# Reading a nanobody interface, mutation by mutation

The starting design is a nanobody that lays its CDR3 loop along a strand of its target, a bacterial polymerase nucleotidyl transferase domain-containing protein. All structures and outcomes here are predicted by a model, and none comes from an experiment.

Target: MKTSIDKAREYADVLRTKLGARLMSVVLFGSQARGDAREGSDYDFLVVVDKRTQDVREAVLDAGVEMLNRYDQLFGALLYSEAEWQESRRFPIGWNIQREGIVL

Starting nanobody: DVQLVESGGGLVQPGGSLRLSCAASGRTFSKYYMGWFRQAPGKEREFVVAITTDGNTYDAVSLEGRFTISRDNAKNTVYLQINSLRPEDTAVYYCASLLYIAADLSETEEGAAYWGQGTLVTVSS

The two are predicted to dock like this:
């Protein structure tokens, strides 16, 4: 039986396989990271890539589809480039992710 | 295996309000981020608003907060409230289920897994 964190790491591994060096960071946040998720709750991720090219966007979509097919759960992503993420760190969403997030 | 059906479109006068509905079927509806897009005649489809499963919303800044998304997971329905309608809001409005939301919201369309057929909103000049 896989734990919540095991599934989150599985998603991150799927992303690494598809994106390689283009993947900068994957951070679990939201209820799963806080530890207040209920059984079957969705996952929220910050996915930081070097650039959001078309093939990167397709890979992130495909990763989400793979996990949905495996677990019937959304592994939802906020998809940012590195530059966009650095800008967002100055706002509440960035603060929350930095405080509660689990880097995978 | 999610189907999305928009409703609530029609002819409205400038300054009016309209609420669109997107009814979803399928076991995973409550499990998606959801979004609204629109396509005006002769233009590319554009992002309007999105909502996460936790209820956080993302809206196009150019729409000046006139568009509000909400969801009712018990009814498997997403709503778009459009206020202060203008002739330039005339478009076919689509709902979509999303696997990601991009930081540049204009790129979020490629995160859509399922699309509705659209509902036409016409704002008379």
């Amino acid at each position: 039986m896989k734990t919540s964190i095991d599934k989150a790491r599985e998603y991150a591994d799927v992303l690494r396989t598809k994106l390689g060096a283009r993947l900068m960071s994957v951070v679990l946040f939201g209820s799963q990271a806080r530890g207040d998720a209920r059984e079957g709750s969705d996952y929220d991720f910050l996915v930081v890539v070097d650039k959001r090219t078309q093939d990167v966007r397709e890979a992130v979509l495909d990763a989400g589809v793979e996990m949905l097919n495996r677990y019937d759960q959304l592994f939802g992503a906020l998809l940012y480039s590195e530059a966009e993420w650095q800008e967002s760190r100055r706002f509440p969403i960035g603060w929350n992710i930095q405080r509660e997030g689990i880097v995978l | 295996d999610v189907q999305l059906v928009e409703s609530g479109g029609g002819l409205v006068q400038p300054g009016g309000s309209l609420r669109l509905s997107c009814a979803a079927s399928g076991r995973t509806f409550s499990k998606y981020y959801m979004g609204w897009f629109r396509q005006a005649p002769g233009k590319e489809r554009e992002f309007v608003v999105a909502i996460t499963t936790d209820g956080n919303t993302y809206d196009a800044v150019s729409l000046e907060g006139r568009f509000t998304i909400s969801r009712d997971n018990a009814k498997n329905t997403v709503y778009l409230q459009i206020n202060s309608l203008r002739p330039e809001d005339t478009a076919v409005y689509y709902c979509a289920s999303l696997l990601y939301i991009a930081a540049d919201l204009s790129e979020t369309e490629e995160g859509a897994a399922y699309w509705g057929q659209g509902t036409l909103v016409t704002v008379s000049s």

Numbering is sequential along each chain. Binder Leu99, Ile101 and Ala103 make backbone hydrogen bonds with target Ala77 and Leu79, while binder Tyr100 lies between that strand and a helix. Acidic CDR3 residues pair with target Arg52 and Arg57, and CDR1 and CDR2 meet target Asp42 and Asp44. Each design mutates the parent, the best nanobody so far.

## The far end of CDR3

Gly111 only grazes target Leu61, so what does Gly111→Trp do? It is predicted to destabilize the complex greatly, and no reliable binding mode emerges. There is probably too little room here for an indole, or the loop needs glycine's flexibility.

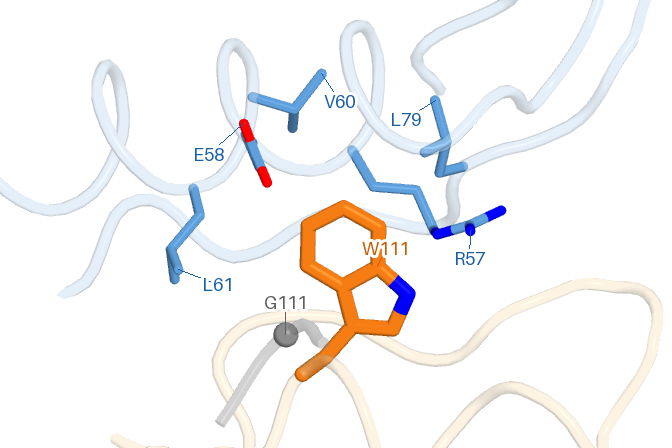
Gly111→Trp, with the old residue in gray, the new in orange, and target residues including Arg57 and Leu61 in blue. Dashes in these pictures mark polar contacts in a single prediction; the text goes by what most predictions agree on, which may be fewer bonds.

Ala112 also brushes target Leu61. How does Ala112→Ser fare? The score is essentially level, and the parent stays. Serine keeps the same faint contact, although binder Lys31 loses its hydrogen bond to target Gly40.

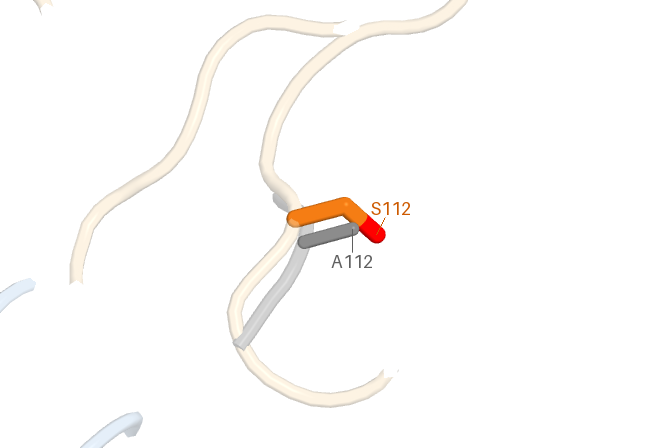
Ala112→Ser, with no target residue near enough to draw.

Glu107 forms salt bridges with target Arg52 and Arg57. What follows from Glu107→His? The design is inferior by the score. Histidine still rests against Arg57, but this mostly neutral side chain makes neither bridge, which likely explains the cost.

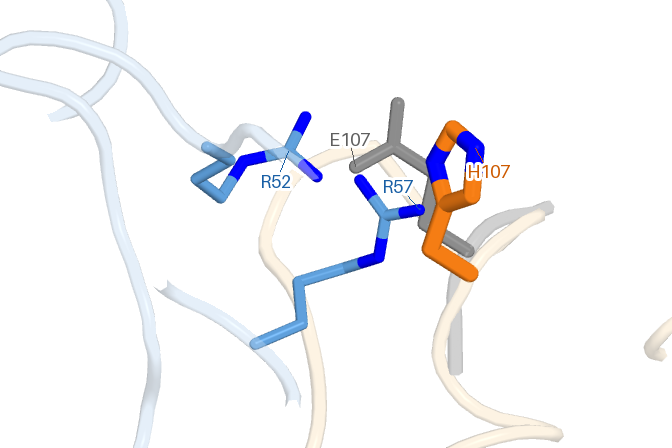
Glu107→His beside target Arg52 and Arg57.

## The central strand and its surroundings

Leu99 lies against target Leu61 and Val65. Does an isomer, Leu99→Ile, make a difference? It is predicted to stabilize the complex, and this design becomes the parent. Isoleucine keeps those contacts and the backbone bond while adding target Gly64, suggesting that its branching fits the helix more closely.

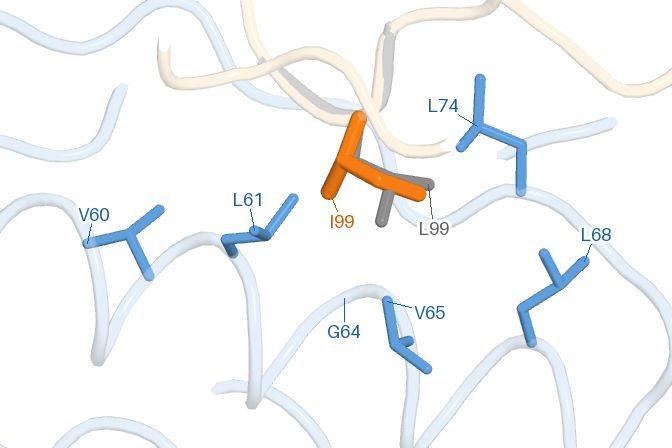
Leu99→Ile with target Leu61, Gly64 and Val65.

Ile99 and Ala103 bond to the target strand, Ala102 touches target Arg52, and Leu105 has no regular partner. What about Ile99→Pro/Ala102→Pro/Ala103→Gly/Leu105→Gly? The result is far inferior by the score and cannot be placed with confidence. Proline lacks an amide hydrogen and may disrupt strand pairing at 99, but no mutation is isolated.

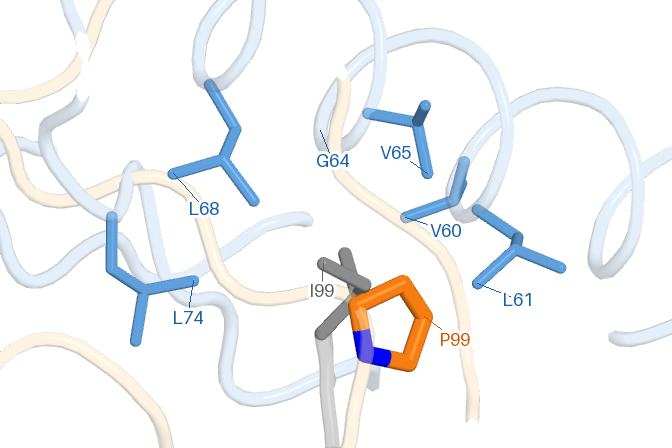
Ile99→Pro laid onto the parent's pose, near target Leu61, Gly64 and Val65.

Arg27 hydrogen-bonds to target Asn69, Tyr100 sits between helix and strand, and Tyr58 and Asp104 now make only glancing contacts. Where does Arg27→Lys/Tyr58→Trp/Tyr100→Gly/Asp104→Tyr lead? It is predicted to destabilize the complex severely, leaving the pose uncertain. Losing the ring at 100 is one plausible cause.

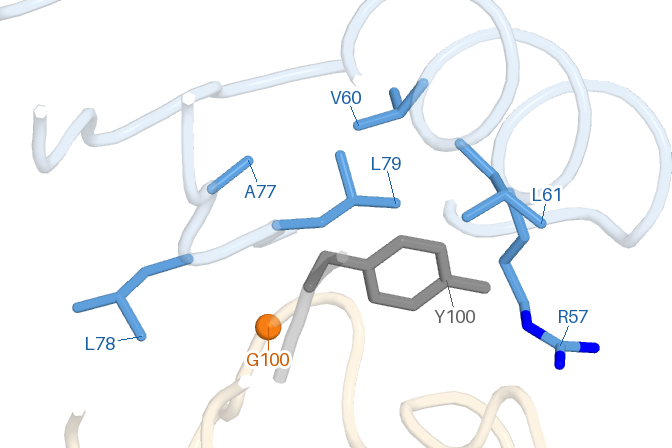
Tyr100→Gly among target Arg57, Val60, Leu61, Ala77 and Leu79.

Tyr58 skims target Leu78 and Ile93. What if Tyr58→Phe removes its hydroxyl? The score hardly moves, so the parent is kept. Phenylalanine settles against Leu78 and binder Glu107 against target Arg57, while binder Ala102 eases off target Arg52. The hydroxyl seems dispensable.

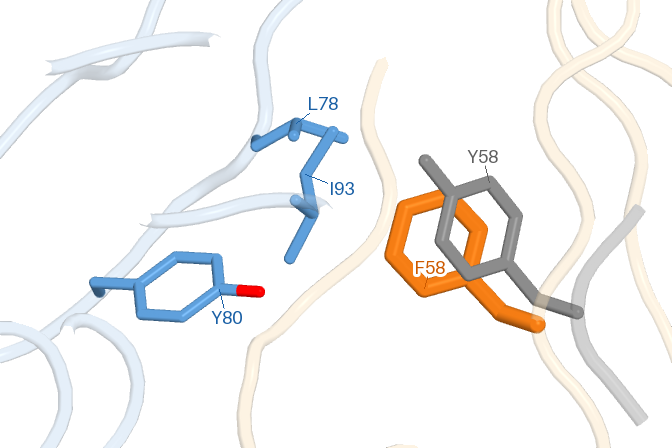
Tyr58→Phe with target Leu78, Tyr80 and Ile93.

Arg27 and Tyr33 hydrogen-bond to target Asn69 and Asp44 respectively, Ile99 meets the helix, and Glu110 pairs with target Arg57. What comes of Arg27→Leu/Tyr33→Trp/Ile99→Asn/Glu110→Ile? By the score, it is far inferior. The nanobody shifts, Leu27 has no steady partner, and Trp33 bonds to target Asp42 instead. Asn99 loses the helix contacts and backbone bond, and Ile110 cannot form a salt bridge. These losses probably add up.

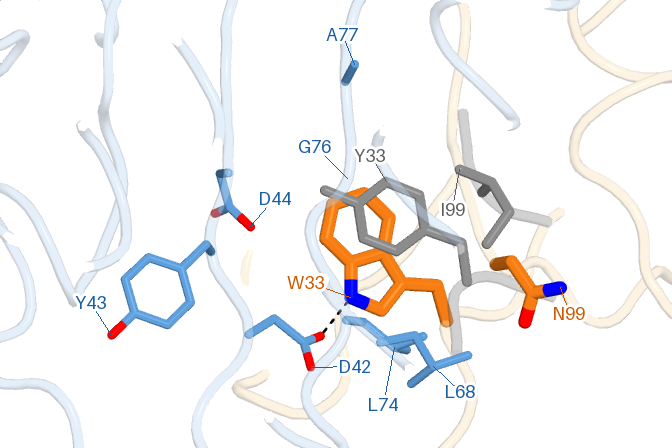
Tyr33→Trp/Ile99→Asn with target Asp42, Asp44, Leu74 and Gly76.

Tyr58 skims target Leu78, Tyr100 touches target Arg57, Val60, Leu61, Ala77 and Leu79, and Ala113 has no lasting contact. How does Tyr58→Phe/Tyr100→Phe/Ala113→Leu compare? It is superior by the score, and all three mutations carry forward. Phe58 rests on Leu78, Phe100 keeps tyrosine's partners, and Leu113 just reaches target Val65 and Leu68. Since Tyr58→Phe alone is neutral, the gain may come from a less polar ring in a largely hydrophobic site, from Leu113, or from the combination.

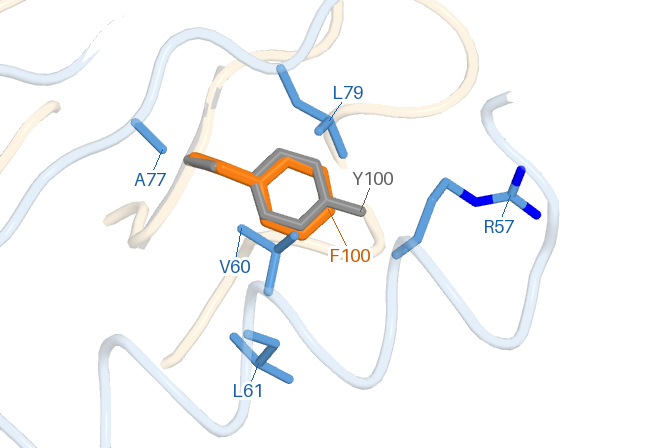
Tyr100→Phe among target Arg57, Val60, Leu61, Ala77 and Leu79.

Glu110 pairs with target Arg57, while Gly111 and Ala112 graze target Leu61. What does Glu110→Asp/Gly111→Asp/Ala112→Gly do? It is predicted to destabilize the complex markedly, with no dependable pose. Replacing Gly111 is again a suspect, though a shorter acid at 110 could also matter.

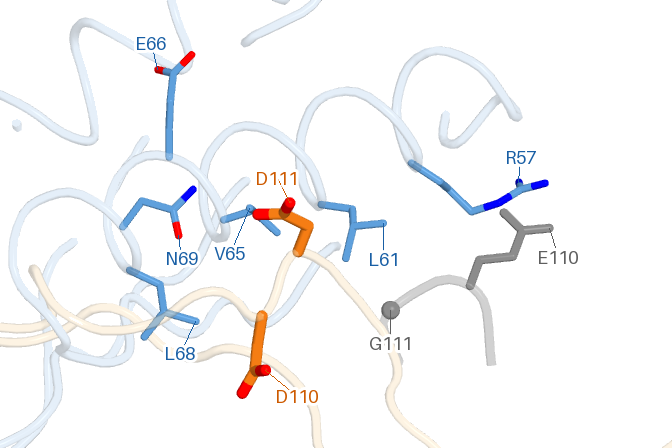
Glu110→Asp/Gly111→Asp laid onto the parent's pose, near target Arg57, Leu61 and Val65.

Phe100 lies among target Arg57, Val60, Leu61, Ala77 and Leu79. How is Phe100→Arg received? This design is far inferior by the score. Arginine keeps the hydrophobic neighbors and even hydrogen-bonds to the backbone of Arg57. Putting a positive charge in a greasy site, beside another arginine, probably costs more than that bond returns.

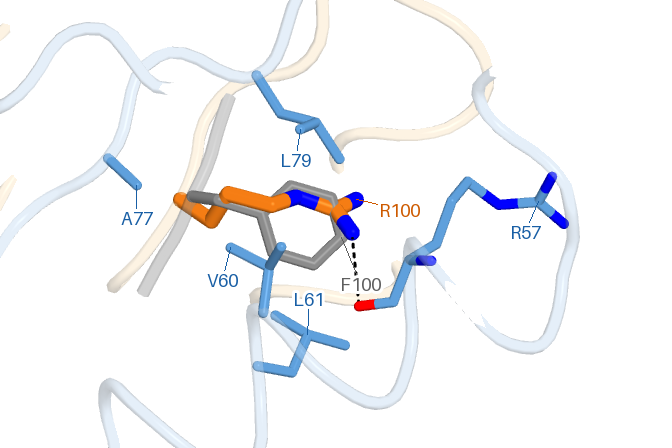
Phe100→Arg with target Arg57, Val60, Leu61 and Leu79.

Asp54 sits near target Asp44, Ile101 pairs with the strand and touches target Leu78, Glu107 bridges both target arginines, and Ala112 brushes the helix. What happens with Asp54→Tyr/Ile101→Phe/Glu107→Trp/Ala112→Trp? Together they are predicted to destabilize the complex greatly, and no trustworthy pose remains. Added bulk and the lost charge at 107 may both contribute.

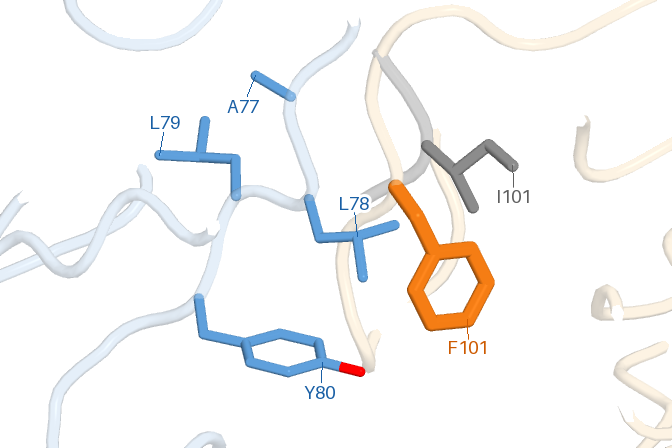
Ile101→Phe along target Ala77, Leu78, Leu79 and Tyr80.

Phe58 and Ile101 share target Leu78, and Glu107 holds its salt bridges. What about Phe58→Arg/Ile101→Tyr/Glu107→Gly? The score marks it as far inferior. Tyr101 preserves the backbone bonds and the Leu78 contact, but Arg58 and Gly107 disengage. A new bridge from binder Asp104 to target Arg52 apparently cannot compensate.

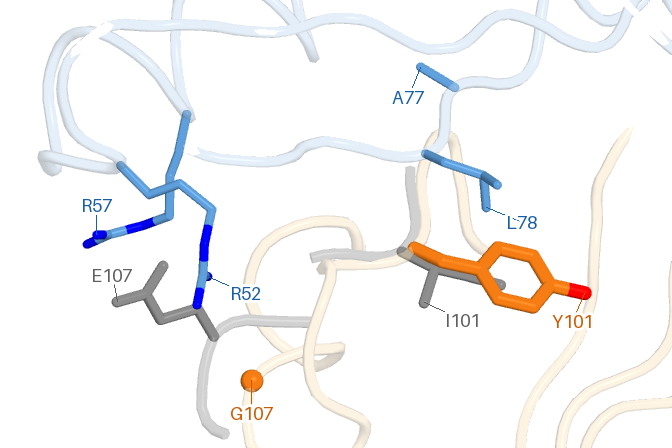
Ile101→Tyr/Glu107→Gly with target Arg52, Arg57, Ala77 and Leu78.

Phe58 touches target Leu78, Ile99 meets target Leu61 and Gly64, and Glu110 pairs with target Arg57. How does Phe58→Leu/Ile99→His/Glu110→Lys turn out? It is predicted to destabilize the complex strongly. His99 touches more of the target, but Leu58 leaves Leu78, and Lys110 puts a positive side chain against Arg57. The charge reversal is a likely contributor, though untested alone.

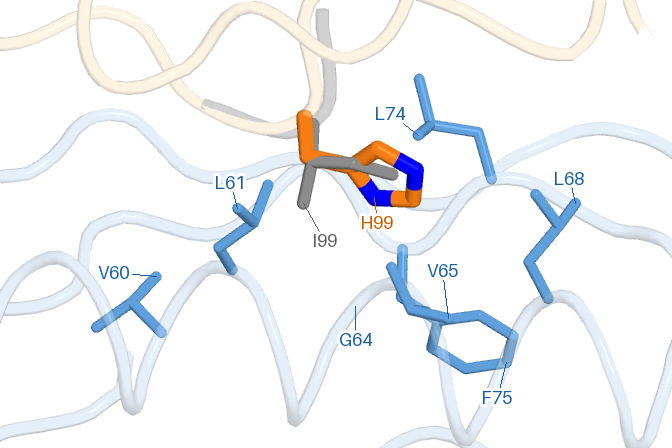
Ile99→His with target Leu61, Gly64, Val65, Leu68 and Leu74.

## The acidic patch and the strand's flanks

Thr52 grazes target Leu78, Thr53 hydrogen-bonds to target Asp42, Ala102 skims target Arg52 and Leu79, and Ala103 rests against target Tyr80 and Glu84. What results from Thr52→Glu/Thr53→Ile/Ala102→Leu/Ala103→Arg? The design is far inferior by the score, and its placement is unresolved. Larger side chains may crowd the strand pairing, but there are no reliable contacts to confirm this.

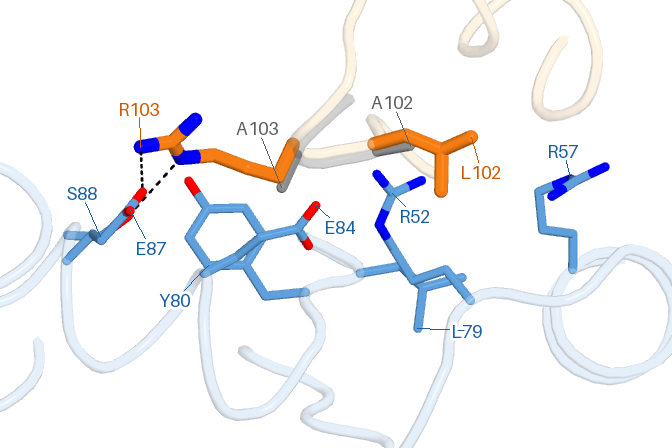
Ala102→Leu/Ala103→Arg near target Arg52, Leu79, Tyr80 and Glu84.

Ser30 has no steady partner, Asp54 faces the like charge of target Asp44, and Ala102 touches the target only lightly. Where does Ser30→Tyr/Asp54→His/Ala102→Val land? It is inferior by the score. Tyr30 brushes target Ser41, His54 hydrogen-bonds to target Ser31 and Asp44, and Val102 meets target Arg52 and Leu79. Binder Phe100 does lose its Leu79 contact, but overall the contacts do not explain the result.

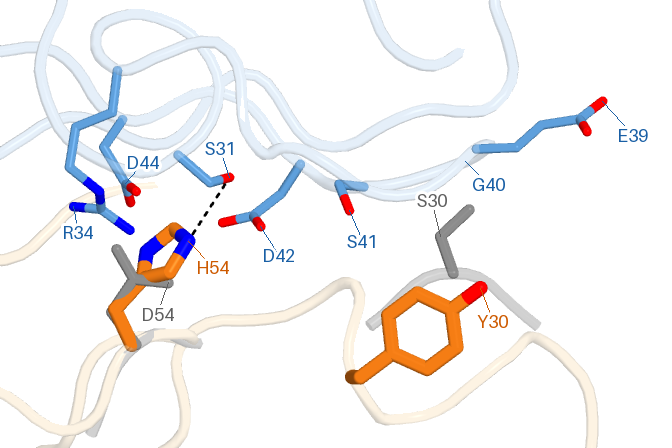
Ser30→Tyr/Asp54→His with target Ser31, Ser41, Asp42 and Asp44.

Tyr32 leans on target Leu68, Thr53 bonds to target Asp42, and Ala102 and Ala103 lie by target Leu79. What is the effect of Tyr32→Ser/Thr53→Ser/Ala102→Pro/Ala103→Gly? The set is predicted to stabilize the complex, giving a new parent. Ser32 touches target Leu74 and bonds through its backbone to Asp42, which Ser53 still contacts. Pro102 rests on target Arg52, Gly103 keeps the backbone bond, and binder Asp54 gains a salt bridge with target Arg34.

Smaller side chains may let CDR1 and CDR2 reseat while proline steadies CDR3, but the credit cannot be divided. Because Pro102 and Gly103 are tolerated here, the earlier setback involving them more likely reflects Pro99 or Gly105.

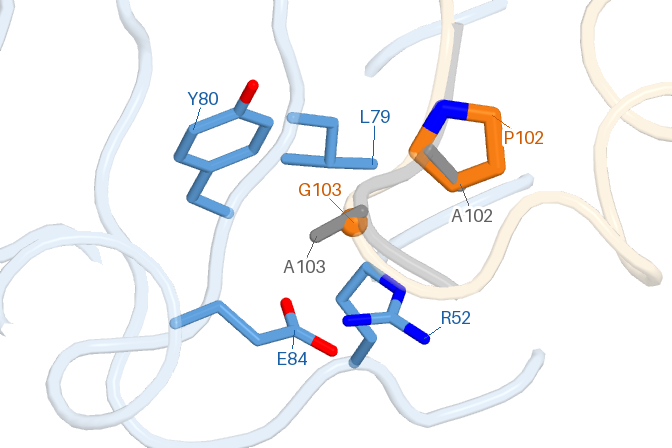
Ala102→Pro/Ala103→Gly with target Arg52, Leu79, Tyr80 and Glu84.

Ser53 touches target Asp42, Phe58 meets target Leu78, Phe100 spans helix and strand, and Leu113 skims target Val65, Leu68 and Leu74. How does Ser53→Tyr/Phe58→Leu/Phe100→Val/Leu113→Asp fare? It proves far inferior by the score. Tyr53 stays on Asp42, but Leu58 makes only faint contact, Val100 misses target Arg57 and Ala77, and Asp113 disengages. Thinner hydrophobic packing is the likely shared cause.

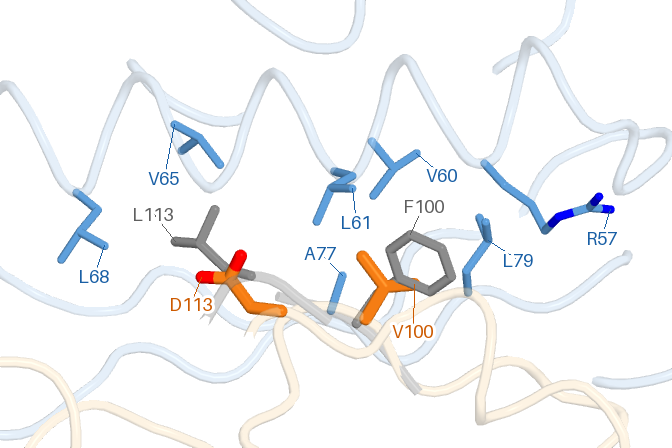
Phe100→Val/Leu113→Asp with target Val60, Leu61, Val65, Leu68 and Leu79.

## The whole interface

The best design carries Tyr32→Ser/Thr53→Ser/Tyr58→Phe/Leu99→Ile/Tyr100→Phe/Ala102→Pro/Ala103→Gly/Ala113→Leu. It is far superior to the start by the score, and its interface is predicted with confidence.

Final nanobody: DVQLVESGGGLVQPGGSLRLSCAASGRTFSKSYMGWFRQAPGKEREFVVAITSDGNTFDAVSLEGRFTISRDNAKNTVYLQINSLRPEDTAVYYCASLIFIPGDLSETEEGALYWGQGTLVTVSS

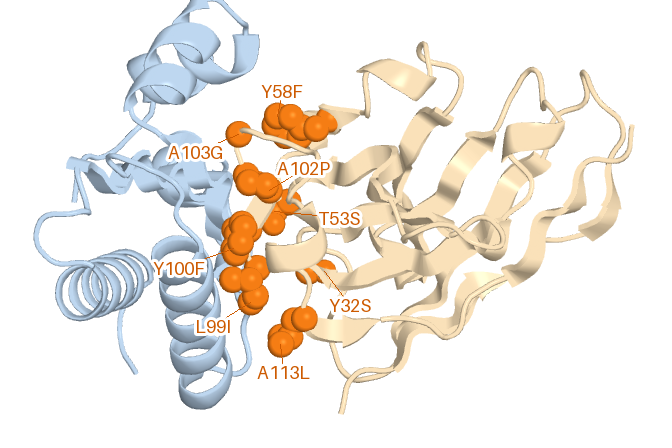
The final complex, with the target in pale blue, the binder in pale orange, and side chains that differ from the start as orange spheres.

The predictions favor a binder whose backbone at 99, 101 and 103 pairs with target Ala77 and Leu79. Around that pairing they favor nonpolar side chains: isoleucine at 99 against the helix, an uncharged aromatic ring at 100, and Ile101 and Phe58 on target Leu78, although tyrosine serves about as well at 58.

At the edges, they favor glutamate at 107, and probably at 110, facing the target's arginines, with Tyr33 retained against target Asp44. Ser32, Ser53, Pro102 and Gly103 are supported only as a group.

They disfavor positive charge at 100, bulk at 111 and loss of the salt bridges at 107. Less directly, the combined mutations argue against proline or polar residues at 99 and against removing the rings at 58 and 100. In these predictions, extra contacts elsewhere do not make up for disturbing that core.